Antibody Fv design against a protein from plasmid pRGI00460

The target was a protein encoded by pRGI00460, a plasmid from an uncultured bacterium, and the sequence used may be a single domain of it. All structures here were modelled, and every effect on binding is a prediction drawn from them rather than a measurement.

Target sequence: MDVVIRDAKTIEEFKNRRADMEQRATHYYETHRAACEDWRDGEPSRALYSWDGSFIVEYTSGRWWHYRDTSSGVEWY

Starting Fv: VH: QVQLVQSGAEVKKPGSSVKVSCKASGGSFSEYVIGWVRQAPGQGLEWMGVIDILLDKADYPQRFQGRVTITADESTATAYMELRSLRSDDTAVYYCARIIILYLTRRYFAYWGQGTLVTVSS VL: DIQMTQSPSSLSASVGDRVTITCRASDMIDSFVNWYQHKPGEAPKLLIYSASNLHTGVPSRFSGSGSGTDFTLTINNLQPEDFATYYCQQNFNRPISFGGGTKVEIK

Here is the predicted structure of the unmutated complex.
């Protein structure tokens, strides 16, 4: 899984952000897949923070989703 | 050192369209997120939309949906904002700016263009 | 959509004054507020990000505070170069929205 790291200033910053983003992408993937009866998007291939405050995970299918934490759980769209 | 240089001022008639360019230099344009903000005389700042160039995806507030199109040309490192069906209340200074995205909580407009005055009058 | 209500819409102040500008969000937005300064003939300039963090190169007489729905920009020891219009901006959710602005004028 690739992560898009924008504007990192140091190698340490880059590594920490990569680790955090990989963990977040995995969490959203597992949550979303578990809510689907027939998951067809494959596995996470790319992840990035969005301008709108959502987190984006792209899948090996070429499909990508926005994810956001809410008080009632994870939302996607 | 990122620079955004916008096209020159324009005078337009009601009902026509305007297309403002925003040429980037420095950095990797394909990774940019470019937002567009305008200010009418005596008014505040108004967000018009955005393009995530990496994703080739634009988004607009509902009031501009259908009238604005934001695009990018990676070969010339230039973003464009087209506003159609111009009205006199579209007279404003139009800015492009790079949206910096570091973390969920650290996102803001930086590296602004110089602004483009568009005057709509009959 | 999240509306940002900024007050006052304008104020008059003297060099050396302490100025306080407020911004209220129509919904809970944690600390997802930025503050910008805008002078005639110039592009907007970022002052504060994430409610309280001073952007690089911004004088320490500027400060921001608040979380949830109520936010404040404070300018201590107002200087001649601080006469401008100030905007809050939320980036919690789309669409991005700005406050109506506060014009700080010389008394």
């Amino acid at each position: 899984m690739d992560v898009v790291i924008r504007d990192a200033k140091t190698i340490e910053e880059f590594k920490n952000r990569r680790a955090d983003m990989e963990q977040r992408a995995t969490h959203y993937y597992e949550t979303h897949r578990a809510a689907c009866e027939d998951w067809r998007d494959g596995e996470p291939s790319r992840a990035l923070y969005s301008w709108d405050g959502s987190f984006i995970v792209e899948y090996t299918s070429g499909r990508w989703w926005h994810y956001r934490d809410t008080s009632s759980g994870v939302e996607w769209y | 050192q990122v620079q955004l240089v916008q096209s020159g001022a324009e005078v337009k008639k009601p009902g026509s369209s305007v297309k403002v360019s925003c040429k980037a230099s420095g950095g990797s344009f394909s990774e940019y997120v470019i937002g567009w903000v305008r200010q009418a005389p005596g008014q505040g700042l108004e967000w018009m939309g955005v393009i995530d160039i990496l994703l080739d995806k634009a988004d607009y507030p509902q009031r501009f949906q259908g009238r604005v199109t934001i695009t990018a040309d990676e070969s010339t490192a230039t973003a464009y904002m087209e506003l159609r069906s111009l009205r006199s209340d579209d007279t404003a200074v139009y800015y492009c700016a790079r949206i910096i995205i570091l973390y969920l909580t650290r996102r803001y407009f930086a590296y602004w263009g110089q602004g483009t005055l568009v005057t709509v009058s009959s | 959509d999240i509306q940002m209500t900024q007050s006052p819409s304008s104020l008059s102040a003297s060099v050396g004054d302490r100025v306080t500008i407020t911004c209220r969000a129509s919904d809970m937005i944690d600390s997802f507020v930025n503050w910008y300064q805008h002078k005639p003939g110039e592009a907007p300039k970022l002052l504060i990000y994430s409610a309280s963090n001073l952007h690089t190169g911004v004088p320490s007489r500027f400060s921001g505070s608040g979380s949830g729905t109520d936010f404040t920009l404070t300018i201590n020891n107002l200087q001649p170069e601080d006469f401008a219009t100030y905007y809050c901006q939320q980036n919690f959710n789309r669409p991005i929205s700005f406050g109506g602005g506060t014009k700080v004028e010389i008394k």

The site spanned loop residues such as V4, R6, D7, W51 and D52, strand residues such as L48, Y49 and G53, and a helix carrying R17. Binder residues take the prefix H: (heavy chain) or L: (light chain), and residues without a prefix are the target's. Numbering runs sequentially along each chain and follows no antibody scheme. Each candidate was made from, and compared with, the baseline: the best design up to that point, initially the starting Fv.

1. Mutation H:R98E was predicted to underperform the baseline by a wide margin. H:R98, in CDR-H3, had formed a salt bridge with D7, and the glutamate variant could not be placed on the target with confidence. Reversing the charge probably turned an attraction to D7 into a repulsion.

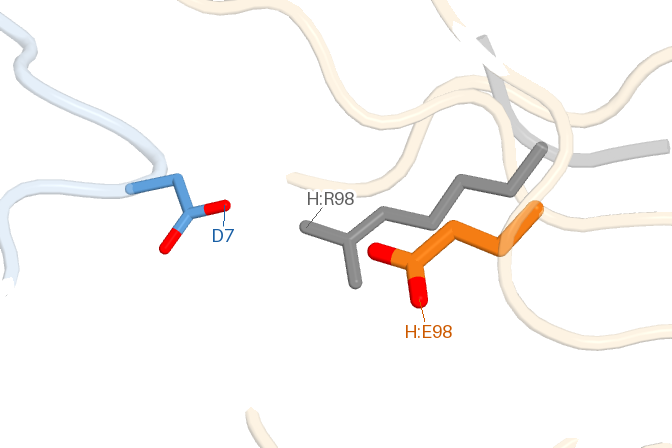
H:R98E near D7, with the old side chain in gray, the new one in orange and target residues in blue. These views use one predicted model apiece and draw its polar contacts as dashes; the text goes by what most predictions agree on, which may be fewer bonds.

2. Upon L:R94N, the complex was predicted to form far less readily. The CDR-L3 arginine had rested against W51, whereas the variant had no reliable bound arrangement. Asparagine is short and neutral, so it may have lacked both the reach to cover the indole ring and the charge to complement nearby D52.

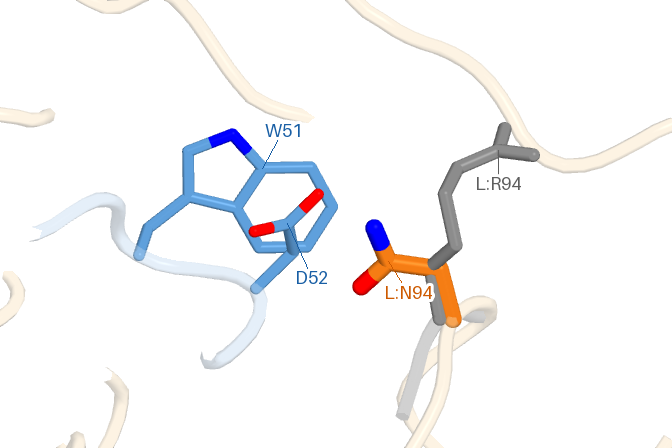
L:R94N with W51 and D52, the variant superimposed on the earlier design's pose.

3. Edited by H:L54F, the binder was expected to bind less strongly. The leucine in CDR-H2 had made a hydrophobic contact with V4. Phenylalanine kept the nonpolar character, but its placement was uncertain, and a rigid ring may have fitted this spot less well than a branched chain.

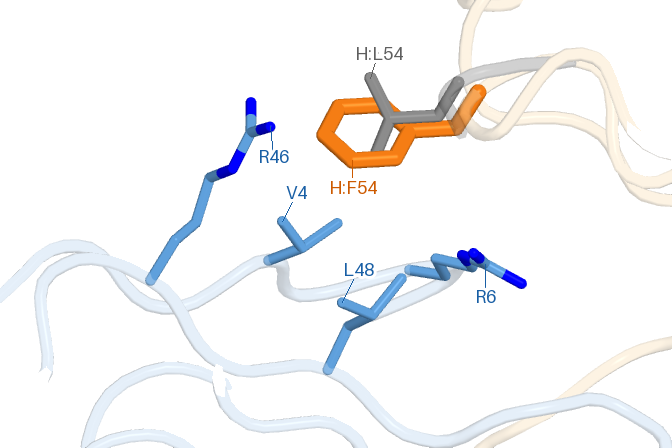
H:L54F with V4, R6, R46 and L48.

4. The H:R107D variant bound much worse in the prediction. H:R107, in CDR-H3, had donated a hydrogen bond to the backbone of W51, and no dependable pose emerged after its replacement. Aspartate cannot donate that bond, and it would plausibly be repelled by the neighbouring D52.

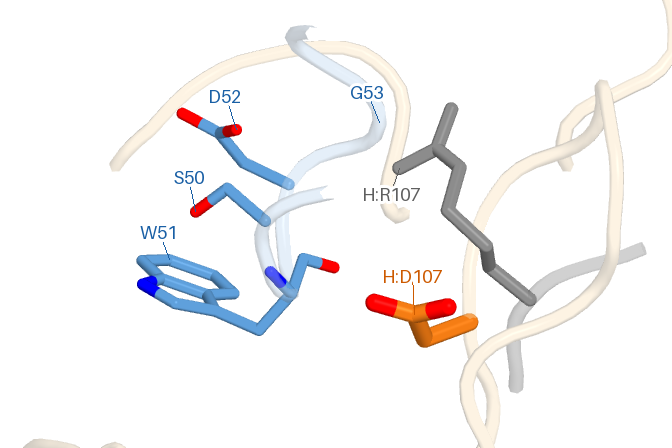
H:R107D beside the target stretch S50, W51, D52 and G53.

5. Mutation H:V50W fell far below the baseline in predicted binding. The CDR-H2 valine was among the residues enclosing W51, together with framework H:W47 and CDR-L3 L:I96. The model gave no trustworthy complex for the variant. A likely reason is that the added indole occupied space needed by the target's own tryptophan.

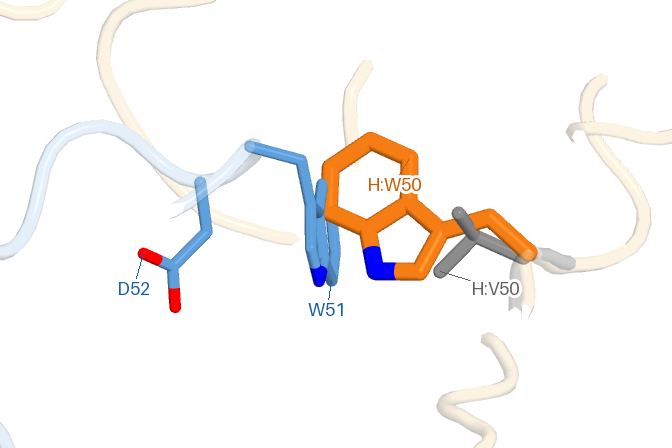
H:V50W with W51 and D52, the variant overlaid on the earlier design's pose.

6. Upon H:L55V, the modelled complex formed less readily. H:L55, in CDR-H2, had lain against L48 and W64, and the valine variant's position on the target was unresolved. Being one carbon shorter, valine may have fallen short of this hydrophobic patch.

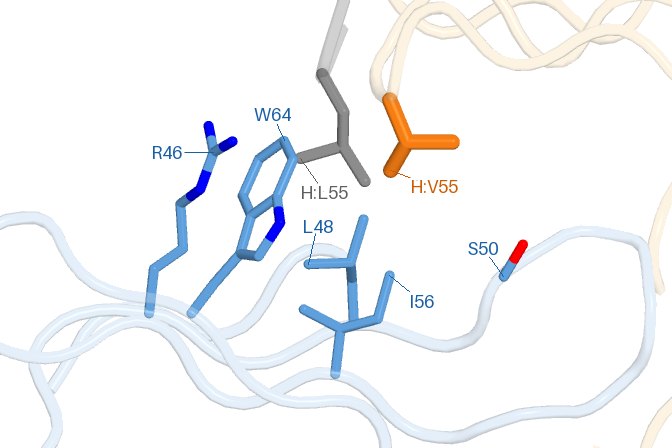
H:L55V with R46, L48, S50, I56 and W64.

7. With H:I100T, the binder was expected to bind about as strongly as before. Both isoleucine and threonine at this CDR-H3 position sat against D7. Their shared β-branched shape may have been enough to keep the contact. With no gain, the starting Fv remained the baseline.

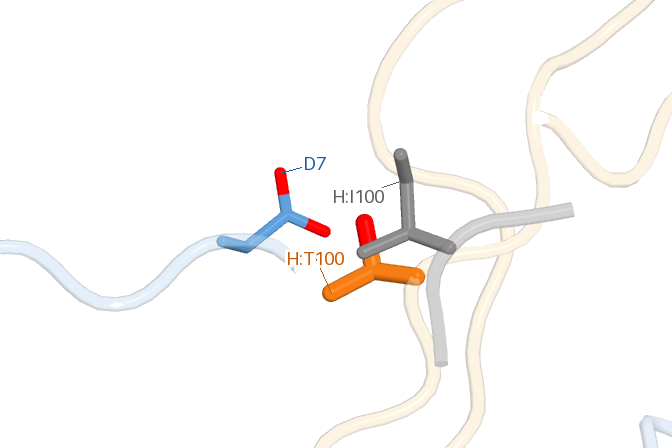
H:I100T next to D7.

8. The H:I99W variant was predicted to bind better. The CDR-H3 isoleucine had only grazed W51, while tryptophan packed against it and hydrogen-bonded to its backbone. Elsewhere, H:D59 gained a hydrogen bond to W51, the H:I101 backbone gained one to D7 and H:R107 met G53, although H:L55 lost W64. The indole, a broad surface carrying a hydrogen-bond donor, seems to have filled unused space beside W51. This candidate became the baseline.

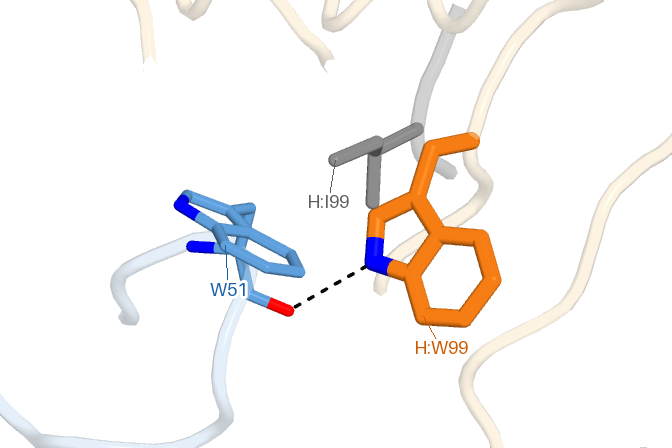
H:I99W next to W51.

9. Mutation L:R94K roughly matched the baseline in predicted binding. Lysine kept the CDR-L3 contact with W51 and formed a salt bridge with D52, without a net benefit. Alongside the asparagine result, this suggested that either long, positive side chain could serve here. The arginine was retained.

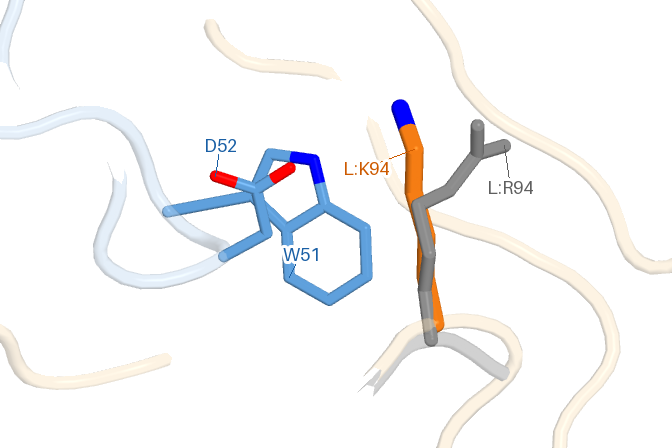
L:R94K with W51 and D52.

10. Upon H:L54Y+H:R98M, the complex was predicted to form less readily. Tyrosine kept the V4 contact, reached L48 and hydrogen-bonded to R46. Methionine, however, scarcely reached D7, so the salt bridge disappeared, and the H:I101 backbone bond to D7 went too. The lost charge is a plausible cause, but a ring at H:54 had also fared poorly earlier, and the two effects could not be separated.

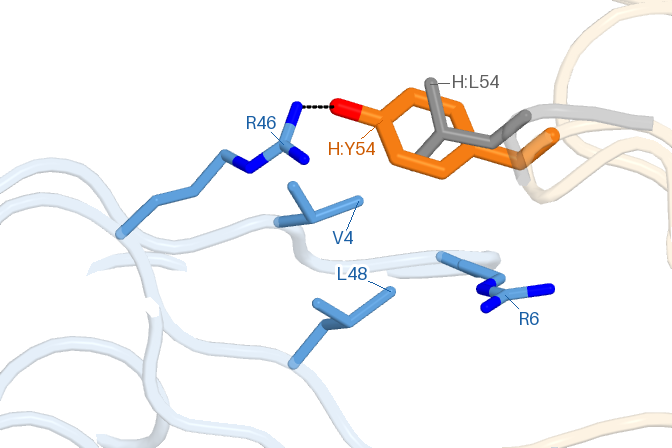
H:L54Y with V4, R6, R46 and L48.

11. Edited by H:L55Y+H:L102D, the binder was expected to bind less strongly. Tyrosine kept L48, added I56 and hydrogen-bonded to E58. In CDR-H3, aspartate preserved the leucine's backbone bond to R17 and added a salt bridge with it, but gave up packing on D7 and sat close to the negative E13. H:R106 also came near the positive R17, and H:E31 lost its backbone bond to R6. These like-charge pairings may have outweighed the new bonds, though neither mutation was tested alone.

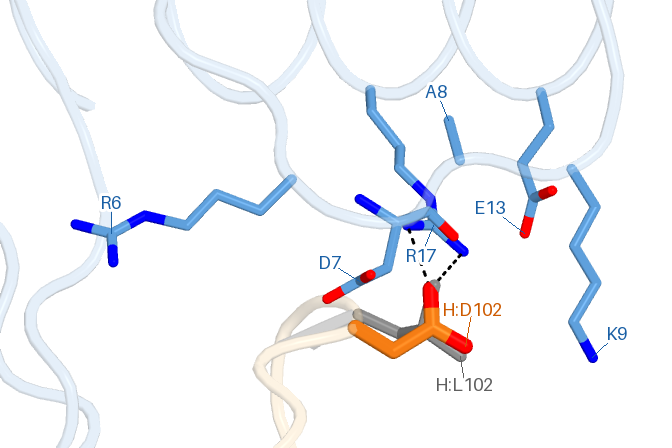
H:L102D with R6, D7, A8, K9, E13 and R17.

12. The H:Y103D variant bound better in the model. The CDR-H3 tyrosine had leaned on R17 and hydrogen-bonded to D20, whereas aspartate lay against Y49. H:I101 now packed against Y49 and H:L102 against R17, while the H:V33 contact with W51 and the H:I101 backbone bond to D7 were lost. Removing the ring may have let the loop settle differently, but the contacts offered no clear role for the new charge. The mutation was carried forward.

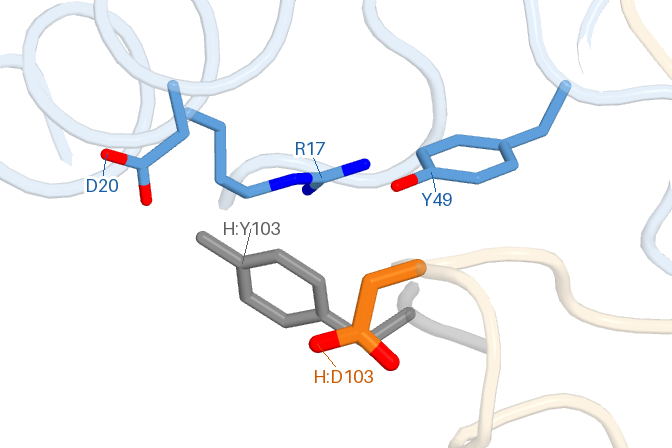
H:Y103D with R17, D20 and Y49.

13. The mutation pair H:V33A+H:R98K was predicted to outperform the baseline. In CDR-H1, valine had been in marginal contact with R6 and W51, and alanine only brushed W51. Lysine maintained the salt bridge with D7. Nearby, H:D52 gained a hydrogen bond to the W51 backbone, and H:L54 packed against R6 and L48. The slimmer side chains may have allowed CDR-H2 to sit closer, although this candidate could not apportion the credit. Both mutations entered the baseline.

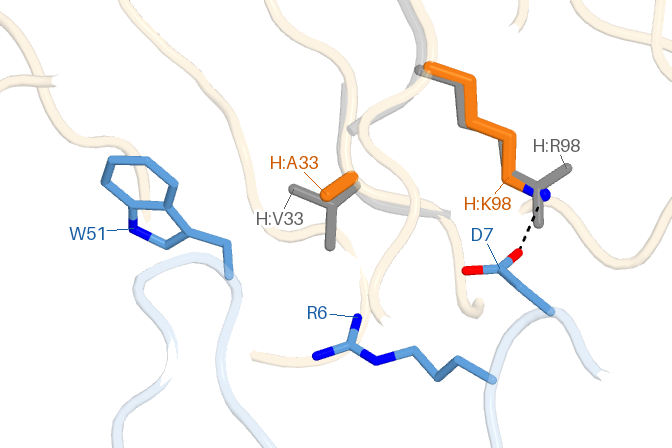
H:V33A+H:R98K with R6, D7 and W51.

14. Upon H:D52N, the complex was predicted to form far less readily. This CDR-H2 aspartate had made a salt bridge with R6, packed against W51 and hydrogen-bonded to its backbone. Asparagine hardly met either residue. H:L54 also lost R6, and both the H:I100 contact and the H:I101 backbone bond with D7, present in this baseline, vanished. Since the two side chains are nearly equal in size, the negative charge probably anchored this part of the interface.

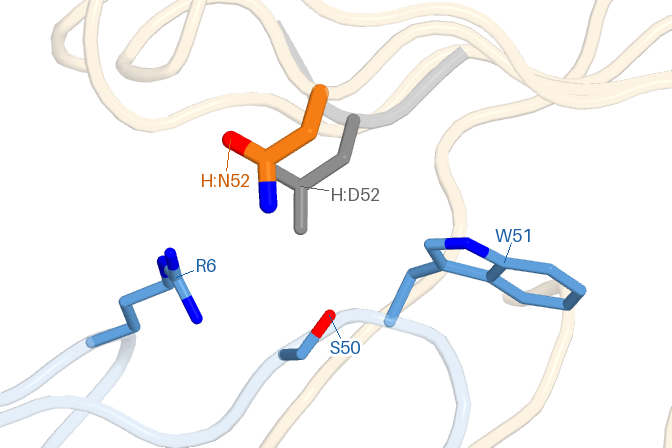
H:D52N with R6, S50 and W51.

15. With H:L55F, the binder was expected to bind less strongly. Leucine and phenylalanine both packed against L48 and I56, so the contacts did not explain the decline. The flat ring may simply have been a poorer match to these branched side chains.

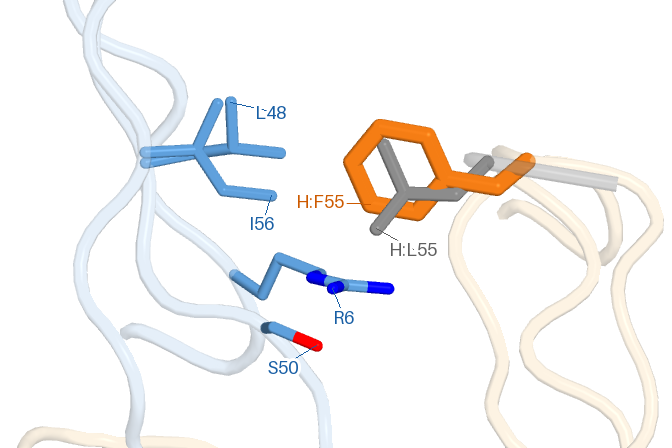
H:L55F with R6, L48, S50 and I56.

16. The H:L55I variant bound about the same in the prediction. Isoleucine held on to I56 but no longer touched L48. Given the valine and phenylalanine results, the position appeared to prefer an aliphatic side chain of leucine's size, with some freedom in branching. Leucine stayed in the baseline.

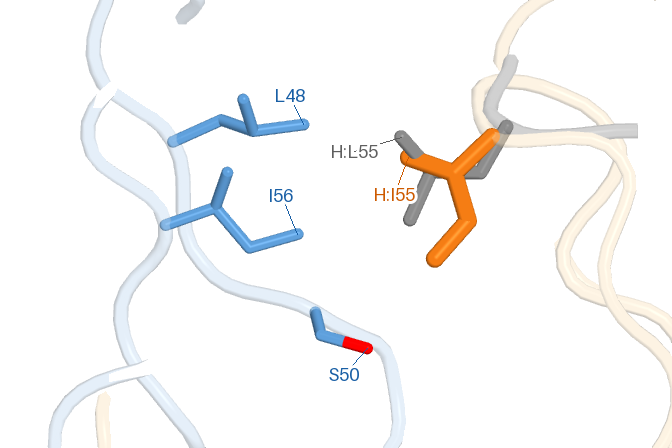
H:L55I with L48, S50 and I56.

17. The mutation pair H:W99M+H:I100K underperformed the baseline in predicted binding. Methionine still touched W51 but could not supply the tryptophan's hydrogen bond to its backbone. Lysine kept the D7 contact while bringing a positive charge close to K9. H:D52 lost its bond to the W51 backbone, and H:R107 lost its packing and backbone bond with D52. Either the missing indole or the repulsion could have been responsible.

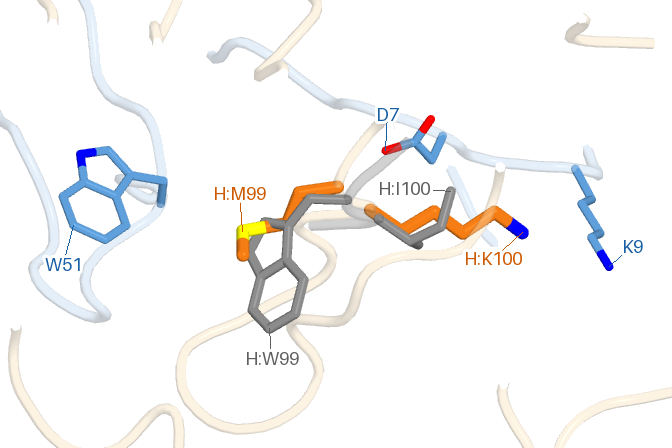
H:W99M+H:I100K with D7, K9 and W51.

18. Upon H:K98R, the modelled complex formed far less readily. Arginine made the same salt bridge with D7 as lysine, and H:I101 even gained a contact with R6, so the contacts left the drop unexplained. This reversion did isolate the lysine as important alongside H:A33. It also suggested that H:V33A had not produced the earlier gain by itself. The lysine was kept.

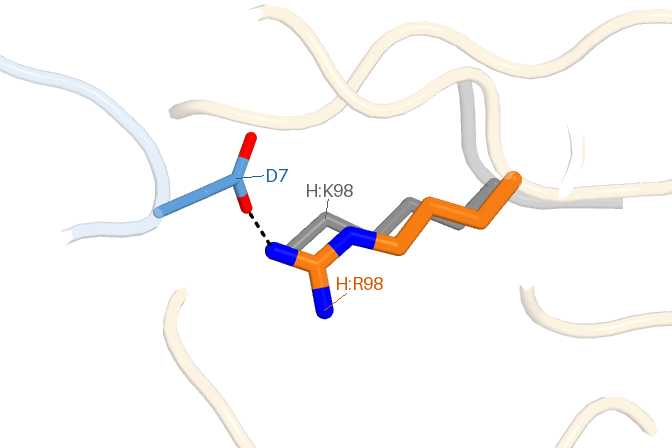
H:K98R near D7.

The best design overall was candidate 13, carrying H:V33A+H:R98K+H:I99W+H:Y103D. It was predicted to bind far better than the starting Fv, and its interface was modelled with confidence.

Final Fv: VH: QVQLVQSGAEVKKPGSSVKVSCKASGGSFSEYAIGWVRQAPGQGLEWMGVIDILLDKADYPQRFQGRVTITADESTATAYMELRSLRSDDTAVYYCAKWIILDLTRRYFAYWGQGTLVTVSS VL: DIQMTQSPSSLSASVGDRVTITCRASDMIDSFVNWYQHKPGEAPKLLIYSASNLHTGVPSRFSGSGSGTDFTLTINNLQPEDFATYYCQQNFNRPISFGGGTKVEIK

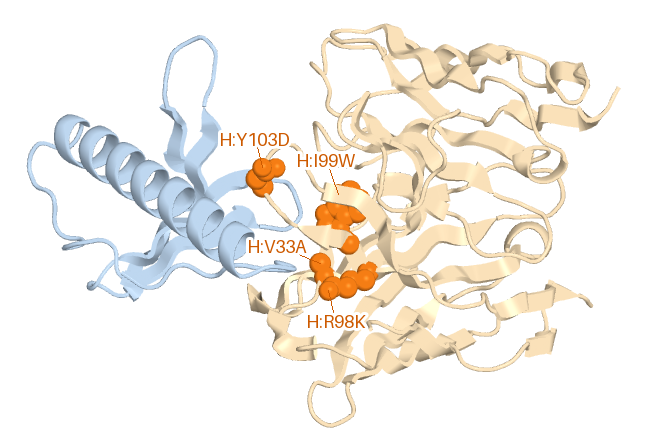
The whole final complex, with the target in pale blue, the binder in pale orange and side chains that differ from the start as orange spheres.

The predictions favored a binder built around the target's W51. Tryptophan at H:99 supplied packing and a hydrogen bond to the W51 backbone, while a small residue at H:50 appeared to leave the room that was needed. Long, positive side chains were favored at L:94, where arginine and lysine both served, and at H:107, where arginine bonded to the backbone of W51 and D52. H:W47, H:D59 and L:I96 completed the enclosure but were never varied.

At R6 and D7, the predictions favored complementary charges: aspartate at H:52 and a positive residue at H:98, specifically lysine in the final background. Leucine suited H:54, leucine or isoleucine suited the hydrophobic patch facing H:55, and isoleucine or threonine served at H:100. Aspartate was preferred to tyrosine at H:103, beside Y49.

The changes to avoid, on these predictions, were removing or reversing the charges at H:52, H:98, H:107 and L:94, adding bulk at H:50, placing aromatic rings at H:54 or H:55, and shortening H:55 to valine. Like charges near K9 or E13 were also suspect, though they were tested only in mutation pairs.